# Exploring a minibinder against a phage tail terminator-like protein

The target was a phage tail terminator-like protein from Endozoicomonadaceae.

Target sequence: MLSPVISALNQHLTGLDIGLPIAWENITPPDVSGSWLAVFFVPADTVGSTLGDTGLDQTTGFFQIDINAPIGGGWAELCKHSDYIQRSFRIGKQLIYDGHSVYITSSSRTGARVESGWYRQTVTINWLSYNRRDGLPGEFYQPAVTIDDTANSLLPDIFN

Starting minibinder: SPRVERYEELFERAKVIIRRLAELLLAGEMGSPEGQALVAELARVQEEMATLDFYGWRRRRNQ

Predicted structure:
């Protein structure tokens, strides 16, 4: 049931063509000396939005992206990657995979820190998905939601 | 462990906020005072979750 949500998020991230190796969750990370990403898919909650066995459920969660850079390589490249990722997962964006929709609801970013030999900053992308209770794609999922640009003004200012 | 217990505590709070923000977004109310406050709180919660490095610690241990 959550597999299409994972795929939608991963496909969008790879489609940004950042040019950095990605360590996917539960897959052996690449052996790298330069900058790299680690990603984690975290489902949080499911509630019913309609009644019946063929109704819709709403699932929420987050997609955590750790951006890792070599120590001593400066701040600017790390910030550029974090900016691009966060901007590309804008509030209200709809991602679609195999007829399933995933909406980006908000995002956050940590300050950069030295951790375990890497200079790291985390971007966390919060999402909402509608899933058919019977698990079938597309047939009864809720239509794409129109979300105005006002919601995107709530993204944190990355330079403050 | 205290680190895992703190992460789980934060995760429970994050779940509540994420749900409420999804509701506000669908209602067109993300710009409301409640929406703005919850976005700020969620950012702080998720920052602490990331600094606890729960997922990164597990990845490194398994190498």
């Amino acid at each position: 049931m959550l597999s299409p949500v994972i795929s939608a998020l991963n496909q969008h991230l790879t489609g940004l063509d950042i040019g950095l190796p990605i360590a996917w969750e539960n897959i052996t990370p690449p052996d790298v000396s330069g900058s790299w990403l680690a990603v984690f898919f975290v489902p949080a909650d499911t509630v019913g939005s309609t009644l019946g066995d063929t109704g819709l459920d709403q699932t929420t969660g987050f997609f955590q992206i750790d951006i890792n850079a070599p120590i001593g390589g400066g701040w600017a490249e790390l910030c550029k990657h974090s900016d691009y990722i966060q901007r590309s997962f804008r509030i209200g964006k709809q991602l679609i995979y195999d007829g399933h929709s995933v909406y980006i609801t908000s995002s956050s970013r940590t300050g950069a820190r030295v951790e375990s030999g890497w200079y790291r900053q985390t971007v966390t992308i919060n999402w909402l998905s509608y899933n058919r209770r019977d698990g079938l794609p597309g047939e009864f999922y809720q239509p794409a939601v129109t979300i105005d640009d006002t919601a995107n003004s709530l993204l944190p200012d990355i330079f403050n | 462990s205290p680190r895992v217990e703190r992460y789980e505590e934060l995760f429970e709070r994050a779940k509540v906020i994420i749900r409420r923000l999804a509701e506000l977004l669908l209602a067109g109310e993300m710009g409301s005072p409640e929406g703005q406050a919850l976005v700020a709180e969620l950012a702080r919660v998720q920052e602490e979750m990331a600094t606890l490095d729960f997922y990164g610690w597990r990845r490194r241990r398994n190498q």

Every structure and outcome here was computed, and none was measured.

## The helices and the target's strands

We began with the binder replacements L42->F + R59->G. L42, on helix 2, grazed target S106 and N126. R59, on helix 3, lay against target A23, P29 and F40 and hydrogen-bonded to the W24 backbone. As far as predicted binding went, the pair was severely detrimental. No reliable pose emerged, so neither replacement could be singled out, and the starting sequence remained our working design.

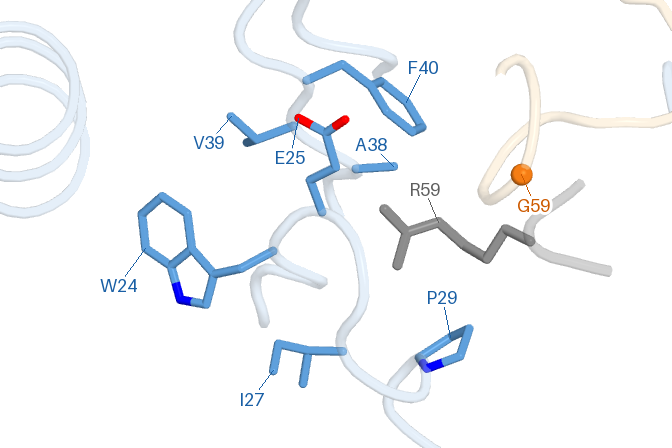
R59->G near target W24, P29 and F40, with the old side chain gray, the new one orange and target residues blue. In every panel, a dashed line is a polar contact in that particular model; the text follows the consensus of the predictions, so the two can differ.

Next came I18->L + E47->N. On helix 1, I18 touched target T60 and N126; on helix 2, E47 touched target T110. Judged against the working design, the pair improved predicted binding, and both were carried forward. The pose shifted: L18 met target G61 and N126, N47 stayed on target T110, and binder L26 reached target Y130. A better fit may have outweighed the hydrogen bonds lost to target Q58 and S108, but we could not divide the credit.

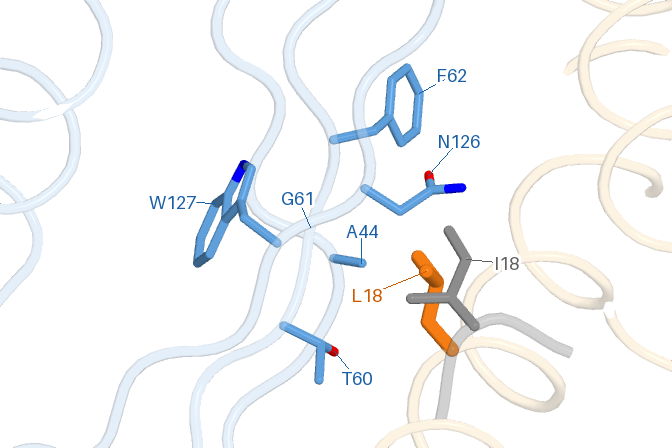
I18->L near target T60, G61 and N126.

A43->N changed a helix 2 alanine that only brushed target S108. According to the prediction, it made the binder worse at holding the target, so alanine stayed. The asparagine settled against S108 and the pose moved, perhaps because there was little room for a larger side chain.

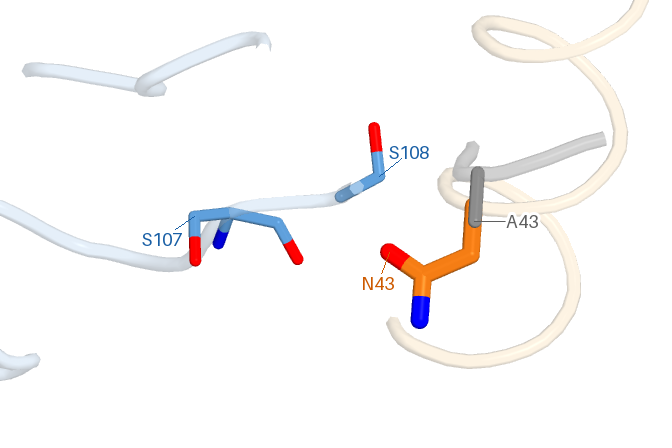
A43->N beside target S107 and S108.

E5->D shortened an acidic helix 1 residue with no lasting target contact. The predicted call was better, and D5 joined the working design. It made no lasting contact either, but the pose shifted, bringing binder F54 onto target F40 and V42, and binder W57 onto V42, while binder R59 left F40. That hydrophobic packing may have helped, although the contacts did not explain how D5 brought it about.

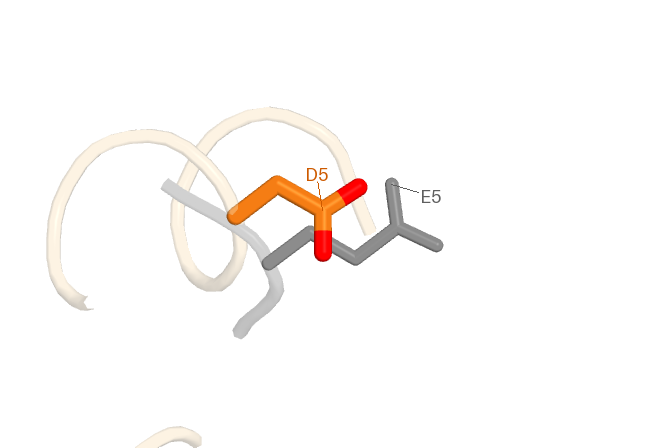
E5->D, with no target residue close enough to draw.

## Around target L128 and Y130

Now to the end of helix 1, where L26->Q replaced a leucine resting on target L128 and Y130. For predicted binding, this was detrimental, and we kept leucine. Glutamine still touched Y130 and even hydrogen-bonded to it, but lost L128. The new bond apparently did not repay the loss of nonpolar packing.

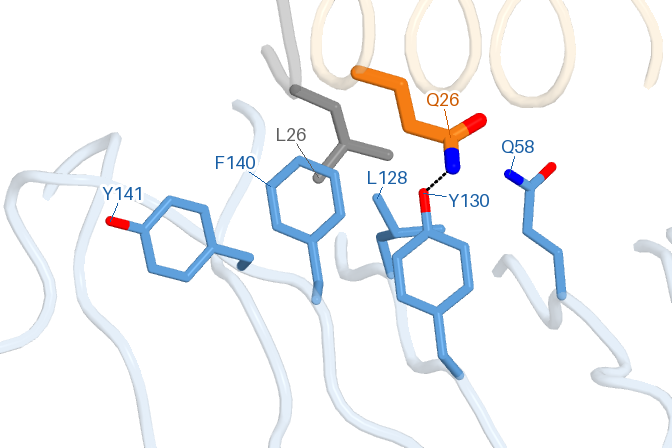
L26->Q near target L128 and Y130.

In L25->F + N47->E, the old residues touched target T105 and T110, respectively. Against the working design, the pair brought essentially no change in predicted binding and was set aside. F25 added target G92 and Y103, and E47 kept T110. Meanwhile, binder F54 and W57 slipped off target V42, so gains and losses may have cancelled.

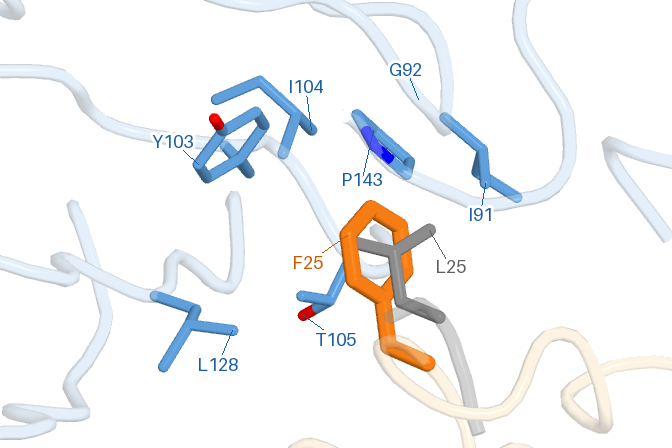
L25->F near target G92, Y103 and T105.

Then we had A22->H + R58->V. Binder A22 sat against target L128, while R58, on helix 3, formed a salt bridge with target E25 and a hydrogen bond to the target's F41 backbone. The prediction made this variant far worse at holding the target, and it was dropped. H22 hydrogen-bonded to target Q58 and spread across T60, L128 and Y130, but the pose shifted and binder L26 lost L128. V58 had no lasting partner. Crowding at 22, lost polar contacts at 58, or both could have been responsible.

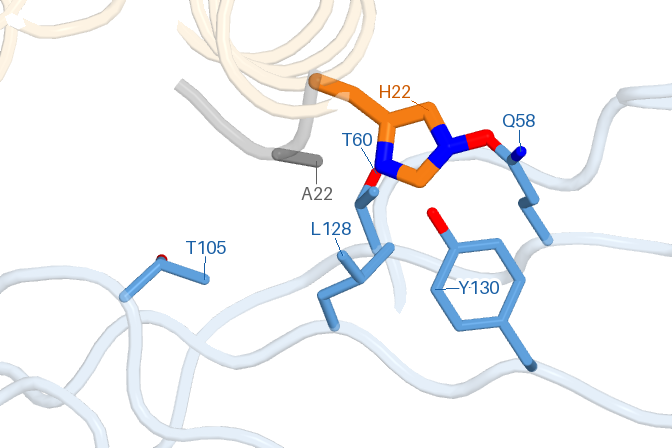
A22->H among target Q58, T60, L128 and Y130.

## Across the face of the sheet

Q46->I replaced a helix 2 glutamine that lay on target T124 and hydrogen-bonded to target N126. The computed call was far worse, so Q46 stayed. Isoleucine kept T124 and added target F62, but its side chain could not make that hydrogen bond, and binder L26 lost target L128. This suggested that a well-placed polar group mattered more here than extra hydrophobic surface.

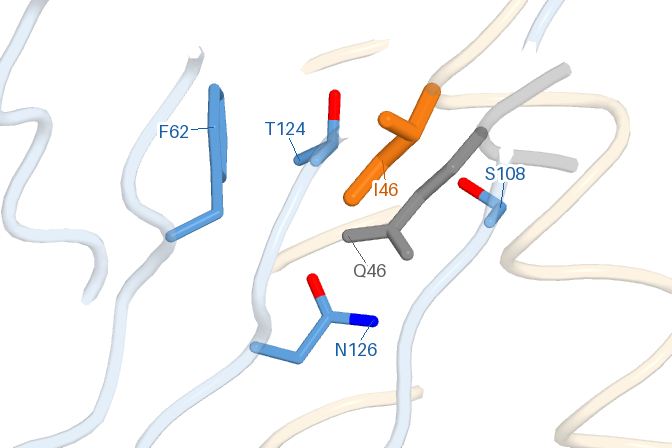
Q46->I near target F62, T124 and N126.

A22->H + R58->G returned to the alanine on target L128 and the arginine linked to target E25 and F41. In terms of modelled binding, the pair was strongly detrimental and was not kept. H22 hydrogen-bonded to target Q58 and Y130, yet binder L26 lost both L128 and Y130, and G58 held nothing steadily. Histidine may have displaced its neighbour, but again we could not separate that from losing the arginine.

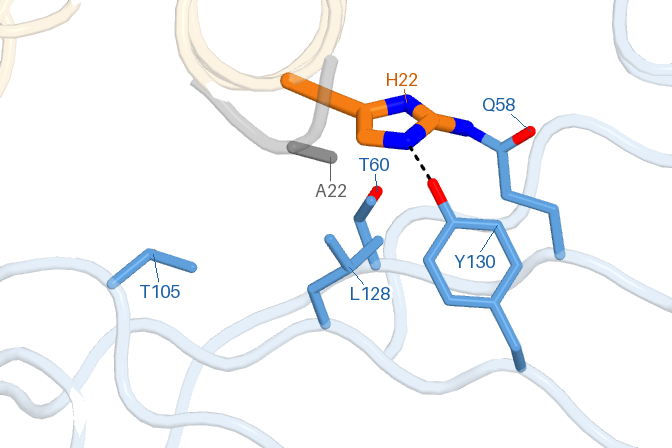
A22->H beside target Q58, L128 and Y130.

With R19->I, we changed a helix 1 arginine that formed a salt bridge with target D45 and leaned on target V47. Compared with the working design, it diminished predicted binding, and arginine remained. Isoleucine preserved the V47 contact, leaving the missing charge pair as the likely cost.

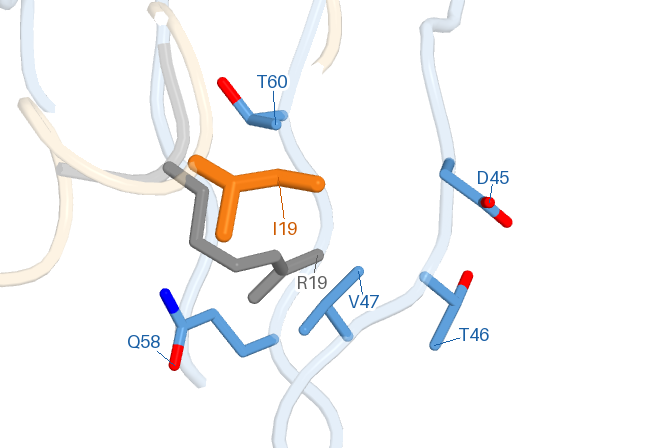
R19->I near target D45 and V47.

L18->T + F54->A involved binder L18, against target G61 and N126, and binder F54, against target F40 and V42. By the prediction, the binder became far worse at holding the target, so neither replacement was retained. In the shifted pose, T18 only skimmed the surface, A54 had no stable contact, and binder Y55 and W57 lost packing too. Both replacements removed hydrophobic bulk, a plausible cause, though their shares were unknown.

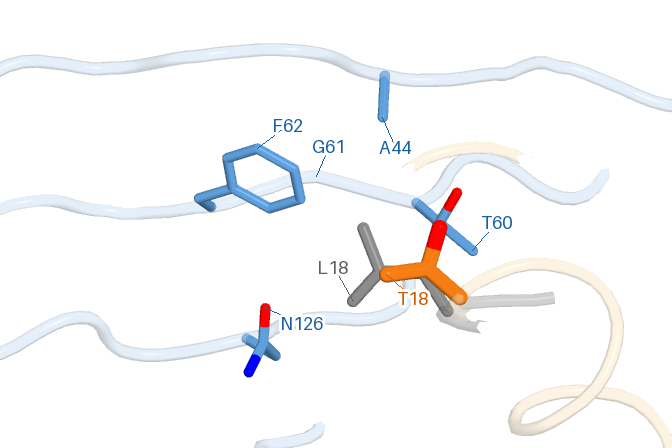
L18->T near target A44, T60 and F62.

Next was Q46->L + Y55->F. Binder Q46 touched target T124 and hydrogen-bonded to N126, while binder Y55 rested on target F40. The predicted call was far worse, and the working design stood. F55 kept F40, and L46 touched target F62 and T124 without the N126 bond, as the pose moved. This echoed isoleucine at 46, although removing the tyrosine hydroxyl may also have mattered.

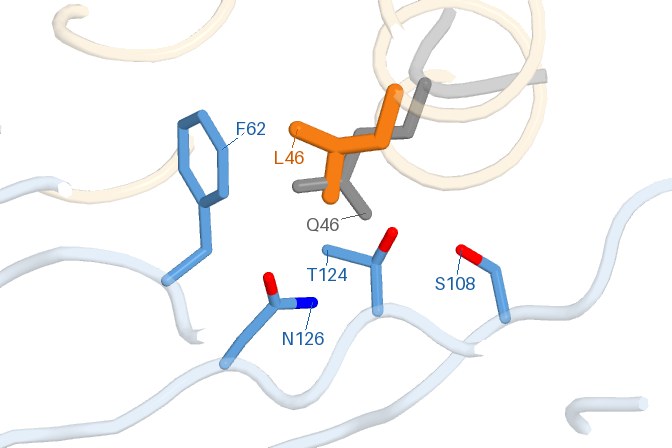
Q46->L near target F62, T124 and N126.

## The flanks of the interface

L25->F + R58->Y changed the leucine on target T105 and the arginine bonded to target E25 and the F41 backbone. As far as predicted binding went, the pair was beneficial, and both entered the working design. Binder F25 covered target G92, Y103 and T105. Y58 hydrogen-bonded to both of arginine's partners and also lay against target F40 and V42. Nearby, binder Y55 reached target I27, and binder R61 bonded to the target's P43 backbone. Tyrosine's ring and hydroxyl plausibly suited this mixed surface, but neither replacement was tested alone.

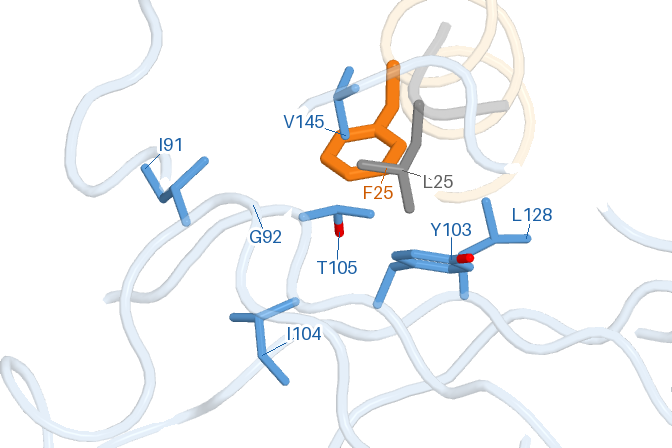
L25->F beside target G92, Y103 and T105.

R59->K exchanged a helix 3 arginine that by now had no persistent target contact. Relative to the working design, predicted binding was about unchanged, and arginine stayed. Lysine found no steady partner either, consistent with a mild replacement outside the contact surface.

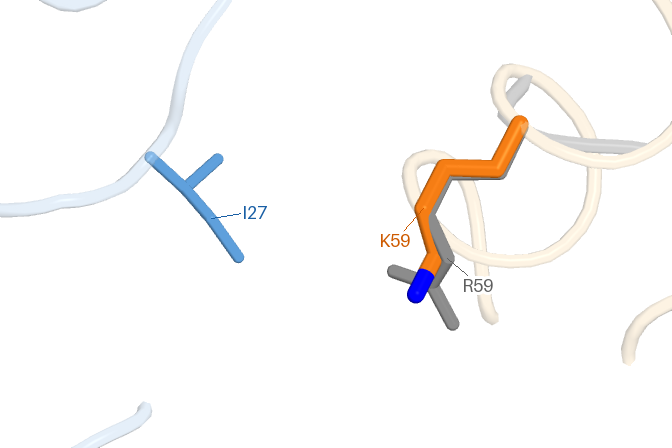
R59->K near target I27.

In F25->L + N47->Q, the old phenylalanine touched target G92, Y103 and T105, and the asparagine touched target T110. According to the prediction, the binder was no better or worse at holding the target, so the pair was left out. L25 touched target T105 and V145, while Q47 hydrogen-bonded to the target's R109 backbone. These contacts may simply have stood in for the old ones.

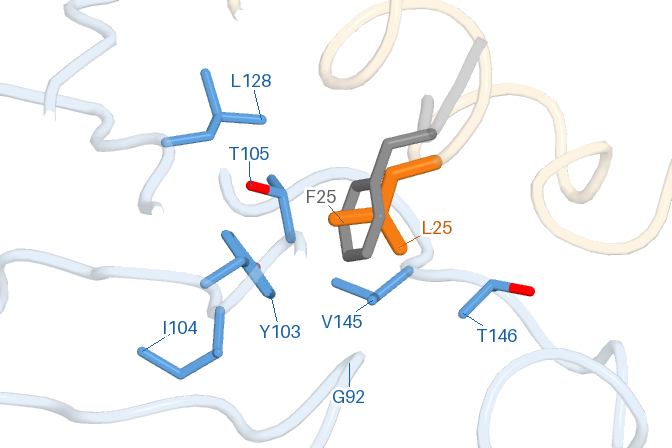
F25->L near target Y103, T105 and V145.

F25->Y + E29->D added a hydroxyl to the ring on target G92, Y103 and T105, and shortened a binder loop residue with no regular partner. The computed call was no real difference, and neither was adopted. Y25 kept those contacts and added target P143, while D29 remained unengaged, suggesting that the hydroxyl was tolerated without being needed.

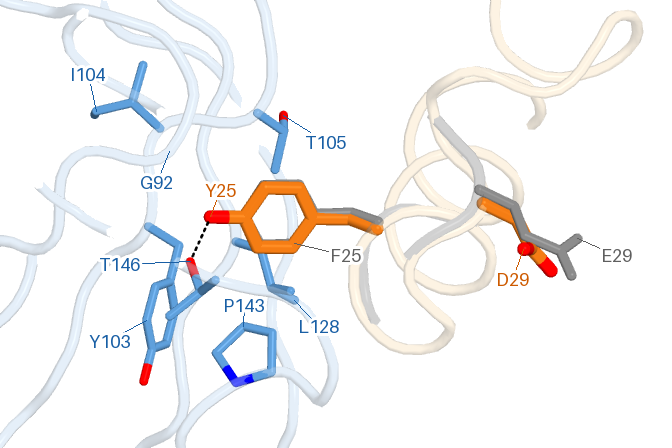
F25->Y + E29->D, with target G92, Y103, T105 and P143.

## The whole interface

The best design came from the L25->F + R58->Y variant and carried E5->D + I18->L + L25->F + E47->N + R58->Y. It was predicted to bind far better than the start, with a confidently modelled interface.

Final sequence: SPRVDRYEELFERAKVILRRLAELFLAGEMGSPEGQALVAELARVQNEMATLDFYGWYRRRNQ

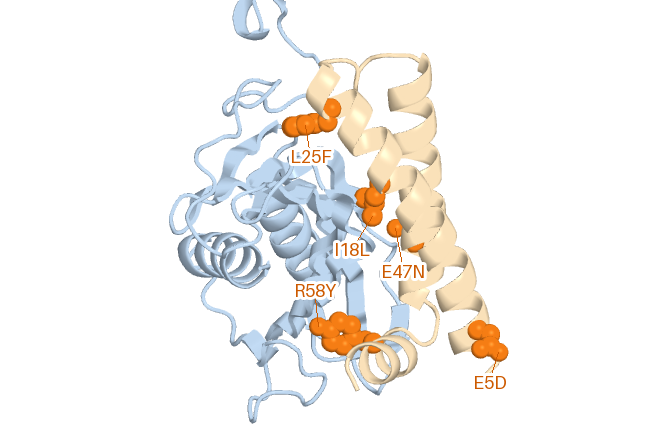
The final complex, with the target pale blue, the binder pale orange and side chains that differ from the start as orange spheres.

So what did this target want? On binder helix 1, the predictions favored leucine at 18 against target G61 and N126, arginine at 19 for target D45, and leucine at 26 for target L128 and Y130, with a small alanine retained at 22. On helix 2, they favored glutamine at 46, hydrogen-bonding to target N126, and alanine over asparagine at 43. On helix 3, they favored aromatics at 54, 55, 57 and 58 around target F40 and V42, with Y58 also bonding to target E25 and F41. Binder positions 25 and 47 appeared more permissive, and aspartate at 5 was favored without a steady contact.

The predictions disfavored making binder position 26 polar or trading the polar contacts at 19 and 46 for purely hydrophobic side chains. They also disfavored shrinking 18 and 54 together, pairing histidine at 22 with a small residue at 58, and combining phenylalanine at 42 with glycine at 59. Several variants gained a local contact yet fared worse, so each replacement had to be judged by the whole predicted interface.